Side-chain swaps in a minibinder against a VbhA domain protein

The target is an antitoxin VbhA domain-containing protein from Actinomycetes. Its site spans helices and adjoining loops, with several acidic side chains, an arginine, a tryptophan and a small alanine patch.

Target sequence: MTEQRSSEEFEAVQNVVDRVTSWQDGATEGTVHEELQRGFLAAGVTVSEEDTARLADAIESRHGAVDAQAVLG

The binder has 81 residues and meets the site with two helices.

Starting design: GLSKKEIRKLLKKINKKLRKFRRKANENFDKLLKAKVKPAKEKGPAALRALLKEARKFRKSAEKKFNKLERKRDRLLKALA

Predicted structure:
């Protein structure tokens, strides 16, 4: 993982992660991975497929907020 | 109170509302960012930070509305138990 993301870029990633977790119910039928990809594209941030998968796994395995910097850092 | 059949009908309606709300909220959130992220980046970090604050306010407002519907659904689910 390179350390070149600015704090604003991490905040944008965190905004997307928070959106995905805000409206997830226990019987979600869409993929977290796909929702992350769409959000990152809209936010204009580049997140690798590997990092997107790590964030998706963290979101699906936790019952609360996910800290994107902790997962990716 | 309501019969179990009536509760199941209300649950069906609420689940449909939740799915539609989620889809629309995601669309509106993405539209907000798509429209404003490039101009904010051109202005600099303070403008980008302000936009991300605006997006967070939108998300929290939508989350409150979603949670109200969810609580209504949860009450109906408890009534079926």
């Amino acid at each position: 993982m390179t350390e070149q993301r600015s704090s604003e870029e991490f905040e944008a990633v965190q905004n997307v992660v928070d959106r995905v977790t805000s409206w997830q119910d226990g019987a979600t039928e869409g993929t977290v991975h796909e929702e992350l990809q769409r959000g990152f594209l809209a936010a204009g941030v580049t997140v690798s497929e590997e990092d997107t998968a790590r964030l998706a796994d963290a979101i699906e395995s936790r019952h609360g907020a996910v800290d994107a910097q902790a997962v990716l850092g | 109170g309501l019969s179990k059949k009536e509760i199941r009908k209300l649950l069906k309606k609420i689940n449909k509302k939740l799915r539609k709300f989620r889809r629309k909220a995601n669309e509106n959130f993405d539209k907000l960012l798509k429209a404003k992220v490039k101009p904010a980046k051109e202005k600099g970090p303070a403008a980008l930070r302000a936009l991300l604050k605006e997006a967070r306010k939108f998300r929290k407002s939508a989350e409150k509305k979603f949670n109200k519907l969810e609580r209504k659904r949860d009450r109906l689910l408890k009534a079926l138990a």

Structures and outcomes alike come from a prediction model, not from laboratory measurement. Each step alters the parent, meaning the best design so far, and is judged against it. Target residues are always labelled as such; all others belong to the binder.

Step 1. Arg59Pro replaces a helix 2 arginine that lies against target Asp18 and Arg19 and hydrogen-bonds to target Ser22. By the model, the variant is far less likely to bind. No reliable complex is predicted, probably because proline both removes these contacts and disrupts the helix.

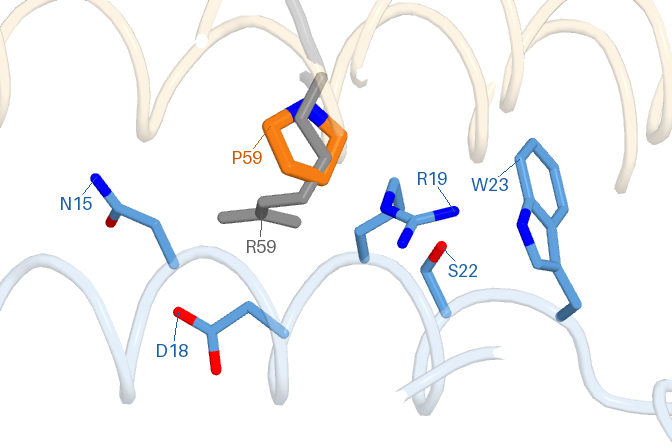
Arg59Pro near target Asp18, Arg19 and Ser22, with the old side chain gray, the new one orange and target residues blue. Throughout, dashed lines are the polar contacts of just the one model drawn; the text follows the consensus of the predictions, so the two can differ.

Step 2. Phe66Ala removes a helix 2 ring that rests on target Trp23. The swap is expected to hurt. Alanine makes no lasting contact, and Arg59 trades target Ser22 for a salt bridge to target Asp18. Reaching the tryptophan from here seems to require a large side chain.

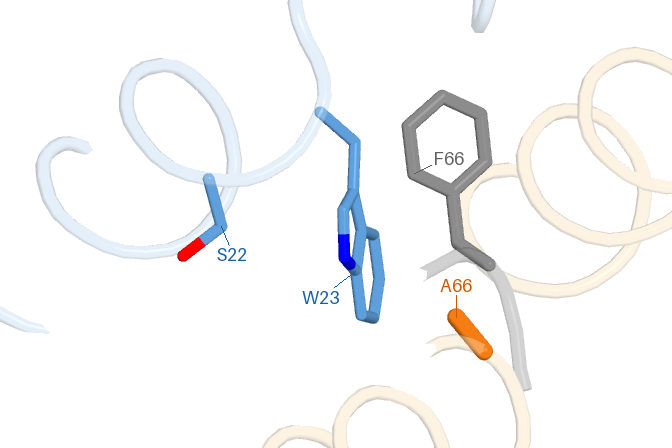
Phe66Ala beside target Ser22 and Trp23.

Step 3. Ala25Val enlarges a helix 1 residue that also touches target Trp23. The model makes binding less likely. Valine keeps the contact, but Asn26 loses its own with that ring, suggesting that the branched side chain crowds its neighbour.

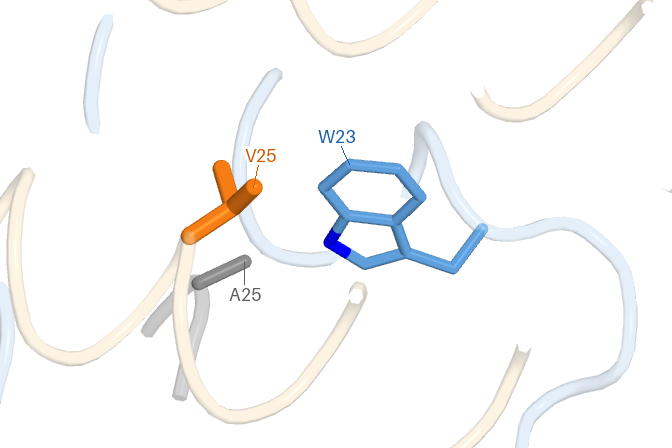
Ala25Val beside target Trp23.

Step 4. Asn26Lys changes a helix 1 residue that hydrogen-bonds to target Arg19 and touches target Trp23. This is expected to hurt badly. The binder's placement becomes uncertain; a longer, positive side chain plausibly conflicts with the target arginine.

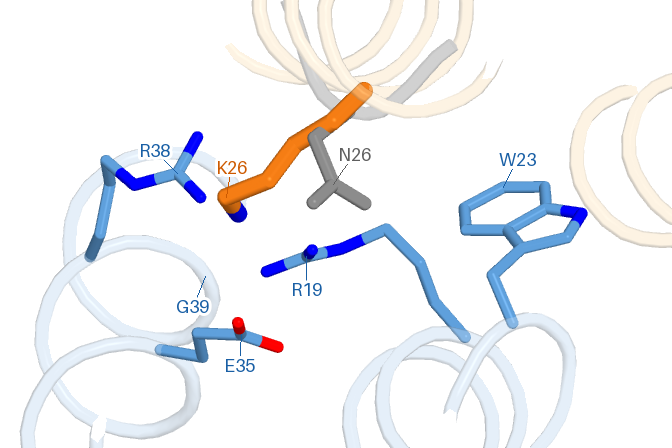
Asn26Lys overlaid on the parent's pose, near target Arg19, Trp23 and Arg38.

Step 5. Arg22Asn/Asp30Ala/Leu52Gln alters both helices. Arg22 meets target Trp23 and Asp25, Asp30 forms salt bridges with target Arg19 and Arg38, and Leu52 covers target Glu11 and Ala12. Binding is far less likely, by the model, and no dependable arrangement emerges. Lost charge pairing and nonpolar contact could both contribute, but their effects cannot be separated.

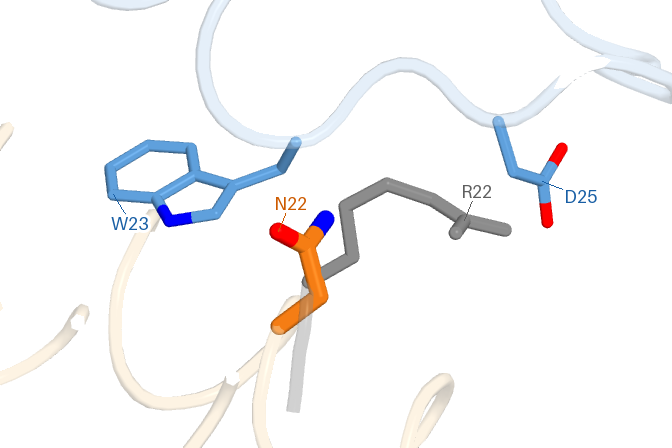
Arg22Asn overlaid on the parent's pose, near target Trp23 and Asp25.

Step 6. Pro45Asn replaces a proline early in helix 2 that only grazes target Glu8. The change is expected to hurt, and the model cannot place the binder with confidence. So slight a contact explains little; proline may instead help shape the start of the helix.

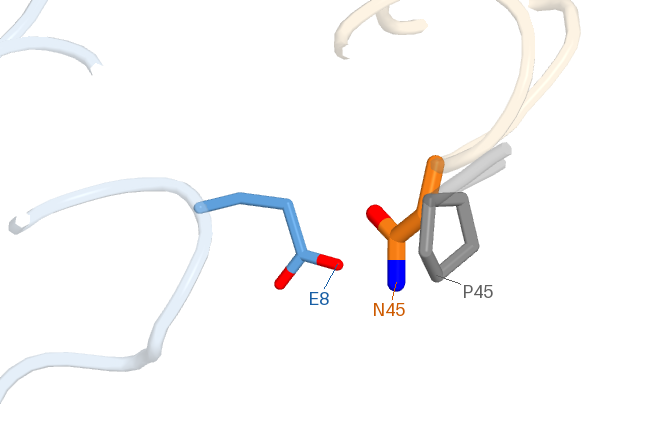
Pro45Asn beside target Glu8.

Step 7. Leu33Ile reshapes a helix 1 side chain seated on target Ala42 and Ala43. The model finds this variant much less likely to bind and gives no trustworthy complex. Because the two residues are isomers, the alanine patch or the helix itself may be sensitive to branching near the backbone.

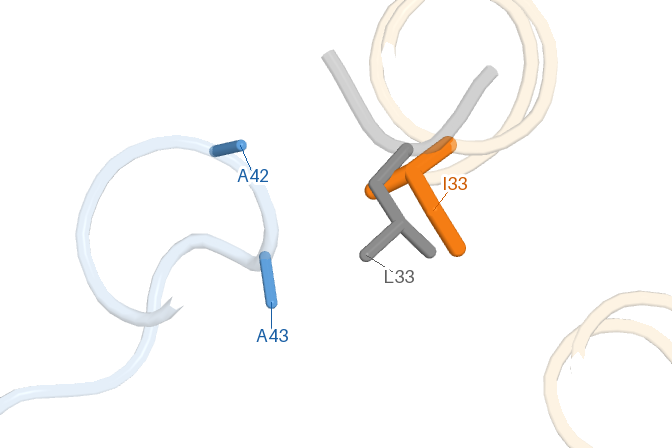
Leu33Ile beside target Ala42 and Ala43.

Step 8. Ala25Trp puts a large ring where a methyl group meets target Trp23. It is expected to hurt severely, and the predicted docking becomes unreliable. Together with the valine result, this suggests there is little spare room at position 25.

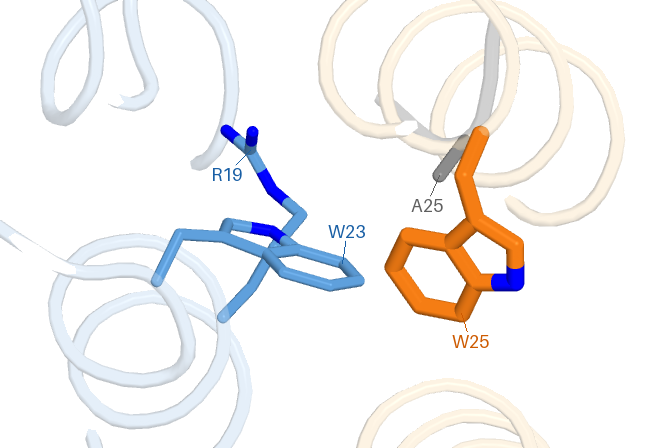
Ala25Trp near target Arg19 and Trp23.

Step 9. Lys41Arg changes a helix 1 lysine that hydrogen-bonds to the backbone of target Gly44. By the model, this design is more likely to bind, and it becomes the parent. Arginine keeps that bond, adds one to the backbone of target Ala43 and forms a salt bridge with target Glu9. Its broad guanidinium group appears able to link partners that lysine cannot reach together.

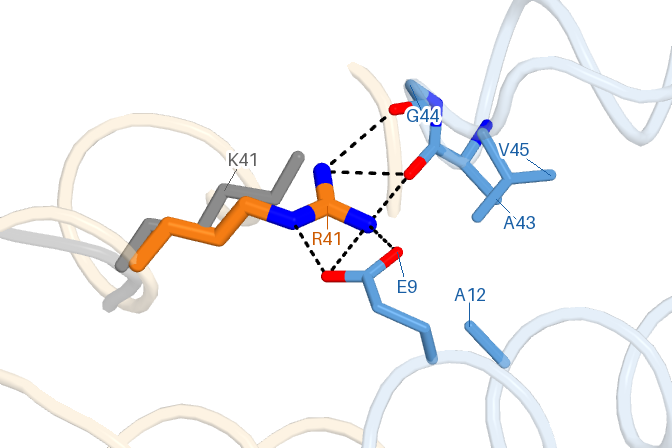
Lys41Arg near target Glu9, Ala43 and Gly44.

Step 10. Phe29His exchanges a helix 1 ring lying against target Asn15 and Arg19. The swap is expected to help and is carried forward. Histidine stays against target Arg19, Arg49 gains a hydrogen bond to target Ser7 and a salt bridge to target Glu11, and Arg59 leaves target Ser22. A smaller, polar ring may suit these polar surroundings and let helix 2 settle differently.

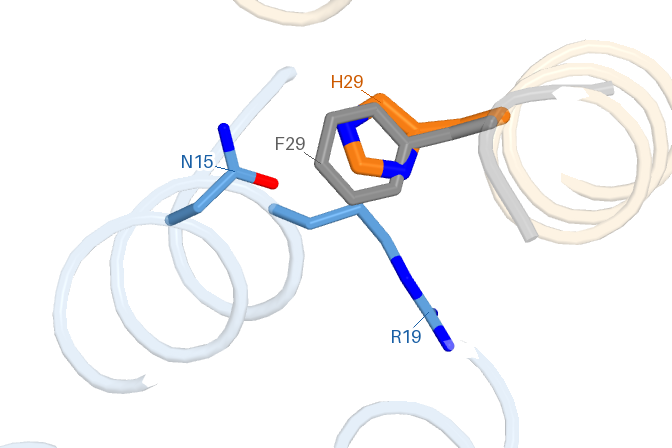
Phe29His beside target Asn15 and Arg19.

Step 11. Arg41Lys/Leu48Phe/Glu70Arg changes the arginine paired with target Glu9 and two helix 2 residues: Leu48, on target Glu8, and Glu70, near the like-charged target Asp25. The combination is expected to hurt. Arg70 pairs with target Asp25 and Phe48 reaches target Ala12, but Lys41 retains only the bond to target Gly44. The reversal at 41, the bulk at 48 or both may outweigh the new charge pair.

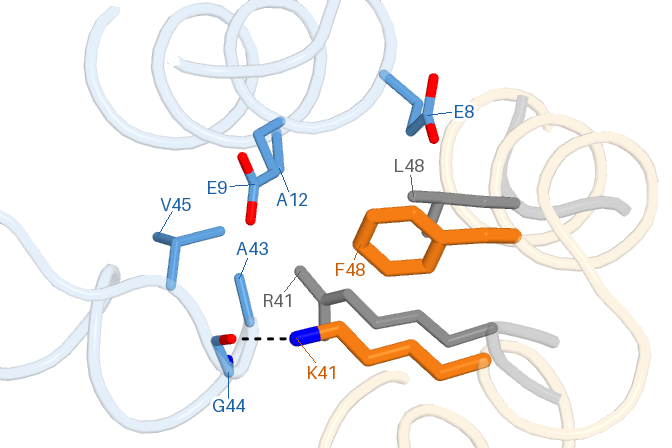
Arg41Lys and Leu48Phe near target Glu8, Glu9, Ala12 and Gly44.

Step 12. Arg22Tyr/Leu52Tyr/Phe66Tyr replaces two residues flanking target Trp23, along with the leucine on target Glu11, Ala12 and Asn15. The model rates binding far less likely and finds no convincing placement. Losing the Arg22 salt bridge to target Asp25 or crowding position 52 could be responsible, though no swap is isolated.

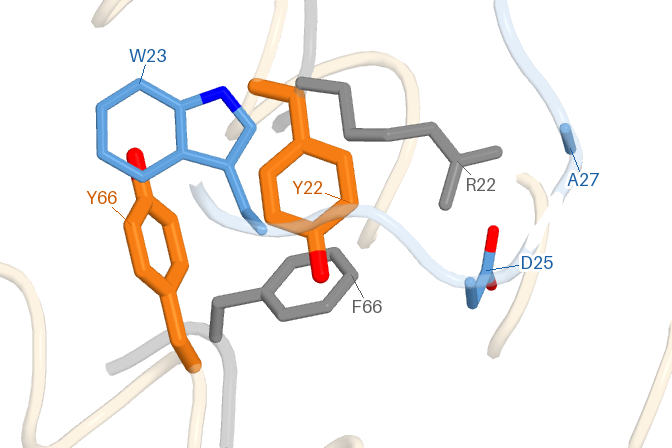
Arg22Tyr and Phe66Tyr overlaid on the parent's pose, near target Trp23, Asp25 and Ala27.

Step 13. Ala55Tyr enlarges a helix 2 residue that just brushes target Asn15. This is expected to hurt greatly. Tyrosine lies against that asparagine and Arg56 pairs with target Glu11, but Arg22 loses its salt bridge to target Asp25 and Arg49 its hydrogen bond to target Ser7. Added bulk in the middle seems to disturb both ends of the interface.

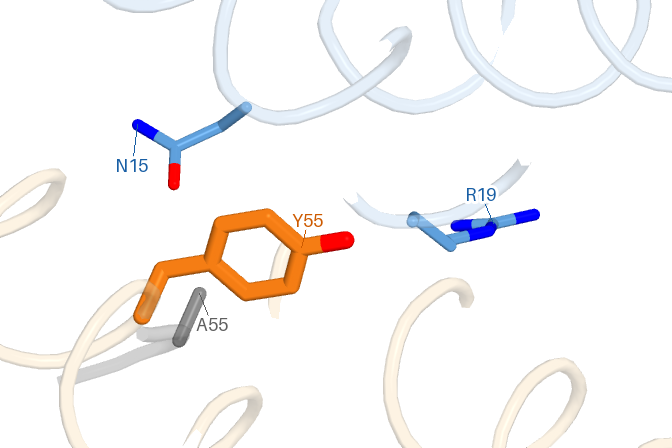
Ala55Tyr near target Asn15 and Arg19.

Step 14. In Glu27Asp/Pro45Lys/Arg59Ala, the original Glu27 has no persistent partner, Pro45 touches target Glu8, and Arg59 engages target Asn15, Asp18, Arg19 and Trp23. By the model, the variant is much less likely to bind, with no well-defined complex. Removing the Arg59 network is a plausible cause, although losing the proline may also matter.

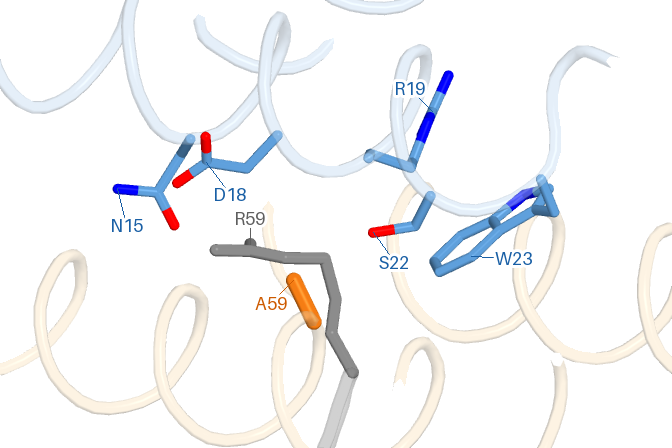
Arg59Ala near target Asn15, Asp18, Arg19 and Trp23.

Step 15. Leu48Phe, now alone, replaces the leucine resting on target Glu8. The swap is expected to hurt substantially. Phenylalanine adds contact with target Ala12, while Arg41 loses its links to target Glu9 and Ala43, and Arg59 its bond to target Asn15. The ring probably intrudes on space that Arg41 needs.

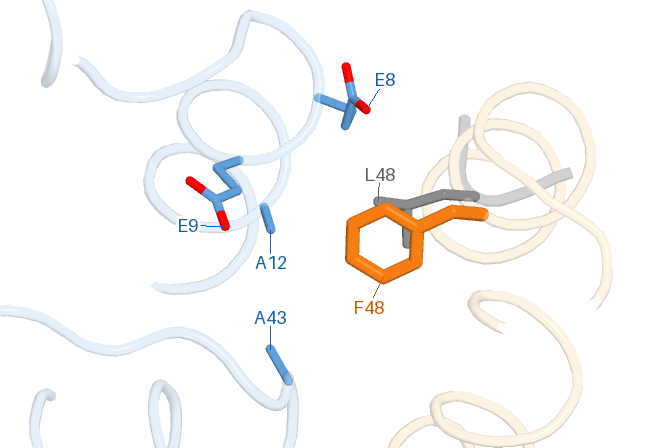
Leu48Phe near target Glu8, Glu9, Ala12 and Ala43.

Step 16. Pro45Arg places a positive charge where proline touches target Glu8. Binding becomes far less likely, by the model. Arginine touches the glutamate without forming a salt bridge, and the bridges from Arg22 to target Asp25 and from Arg41 to target Glu9 disappear. As with asparagine, the result points to a structural role for proline.

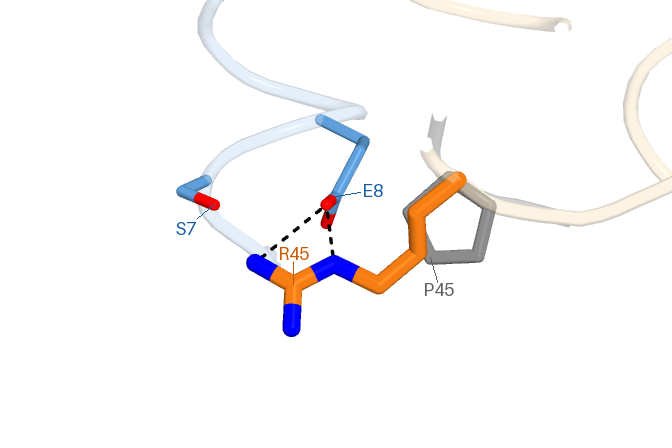
Pro45Arg beside target Ser7 and Glu8.

Step 17. Arg22Asn, on its own, shortens a helix 1 residue that lies on target Trp23, pairs with target Asp25 and bonds to the backbone of target Ala27. It is expected to hurt. Asparagine still contacts the loop at target Trp23, Gly26 and Ala27, but the salt bridge goes, as does the Arg59 bond to target Asn15. Arginine's reach and charge seem better suited to this loop.

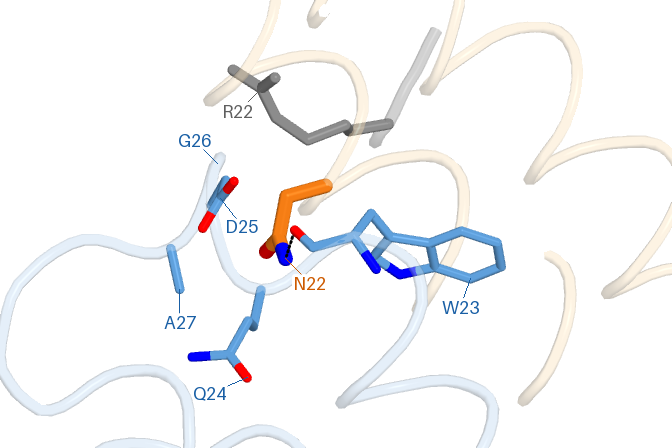
Arg22Asn along the target loop from Trp23 to Ala27.

Step 18. Lys34Glu/Ala62Lys/Phe66Trp changes a helix 1 residue on target Ala42 and two helix 2 residues on target Trp23. The model finds the result more likely to bind, making it the new parent. All three keep their partners, and Trp66 also reaches target Asp25, while Glu63 loses a hydrogen bond to target Ser22. Fuller coverage of the tryptophan loop may explain the gain, but no single swap can be credited.

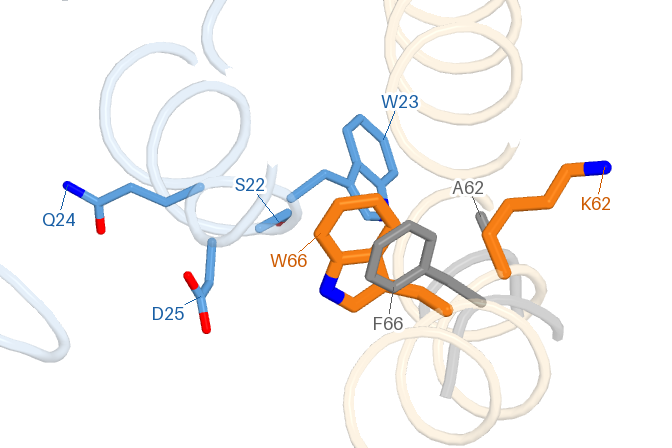
Phe66Trp and Ala62Lys near target Ser22, Trp23, Gln24 and Asp25.

Step 19. Arg41Trp/Glu70Lys/Arg73Ala replaces the arginine linking target Glu9 and Ala43, the glutamate near target Asp25, and the helix 2 arginine paired with that aspartate. Together the swaps are expected to hurt. Trp41 keeps the backbone bond and lies on target Glu8 and Glu9, and Lys70 touches target Asp25. However, the salt bridges from positions 41 and 73 vanish, along with that from Arg49 to target Glu8, and the new contacts apparently do not compensate.

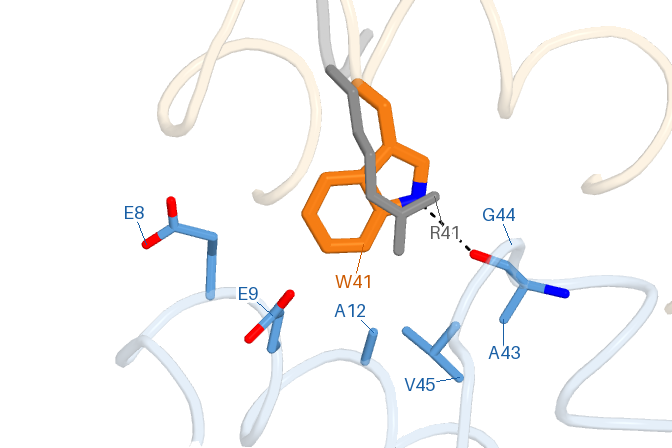
Arg41Trp near target Glu8, Glu9 and Ala43.

The best design is the one from step 18, carrying Phe29His/Lys34Glu/Lys41Arg/Ala62Lys/Phe66Trp. By the model, it is far more likely to bind than the starting design, and its interface is predicted with confidence.

Final design: GLSKKEIRKLLKKINKKLRKFRRKANENHDKLLEAKVKPAREKGPAALRALLKEARKFRKSKEKKWNKLERKRDRLLKALA

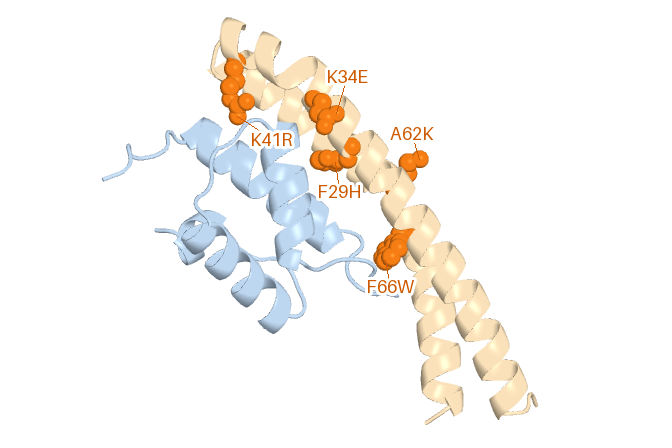
The final complex, with the target pale blue, the binder pale orange and side chains that differ from the start as orange spheres.

The predictions favor a binder that surrounds target Trp23 and meets the acidic residues with arginines. Around the tryptophan, they prefer a small residue at 25, a large aromatic at 66 and arginine at 22, with lysine accommodated at 62. Arg41 pairs with target Glu9 while holding the target backbone, Arg49 pairs with target Glu8 and Glu11, Arg59 with target Asp18, and Arg73 with target Asp25. Target Arg19 is best met, among the designs tried, by the polar or acidic Asn26, His29 and Asp30. Leucines at 33, 48 and 52 supply close nonpolar contact, and proline is preferred at 45.

The predictions disfavor extra bulk at 25, 48 and 55, isoleucine at 33, lysine at 26 beside the target arginine, and proline in the middle of helix 2. They also weigh against gaining a local contact at the cost of salt bridges and hydrogen bonds elsewhere along the interface.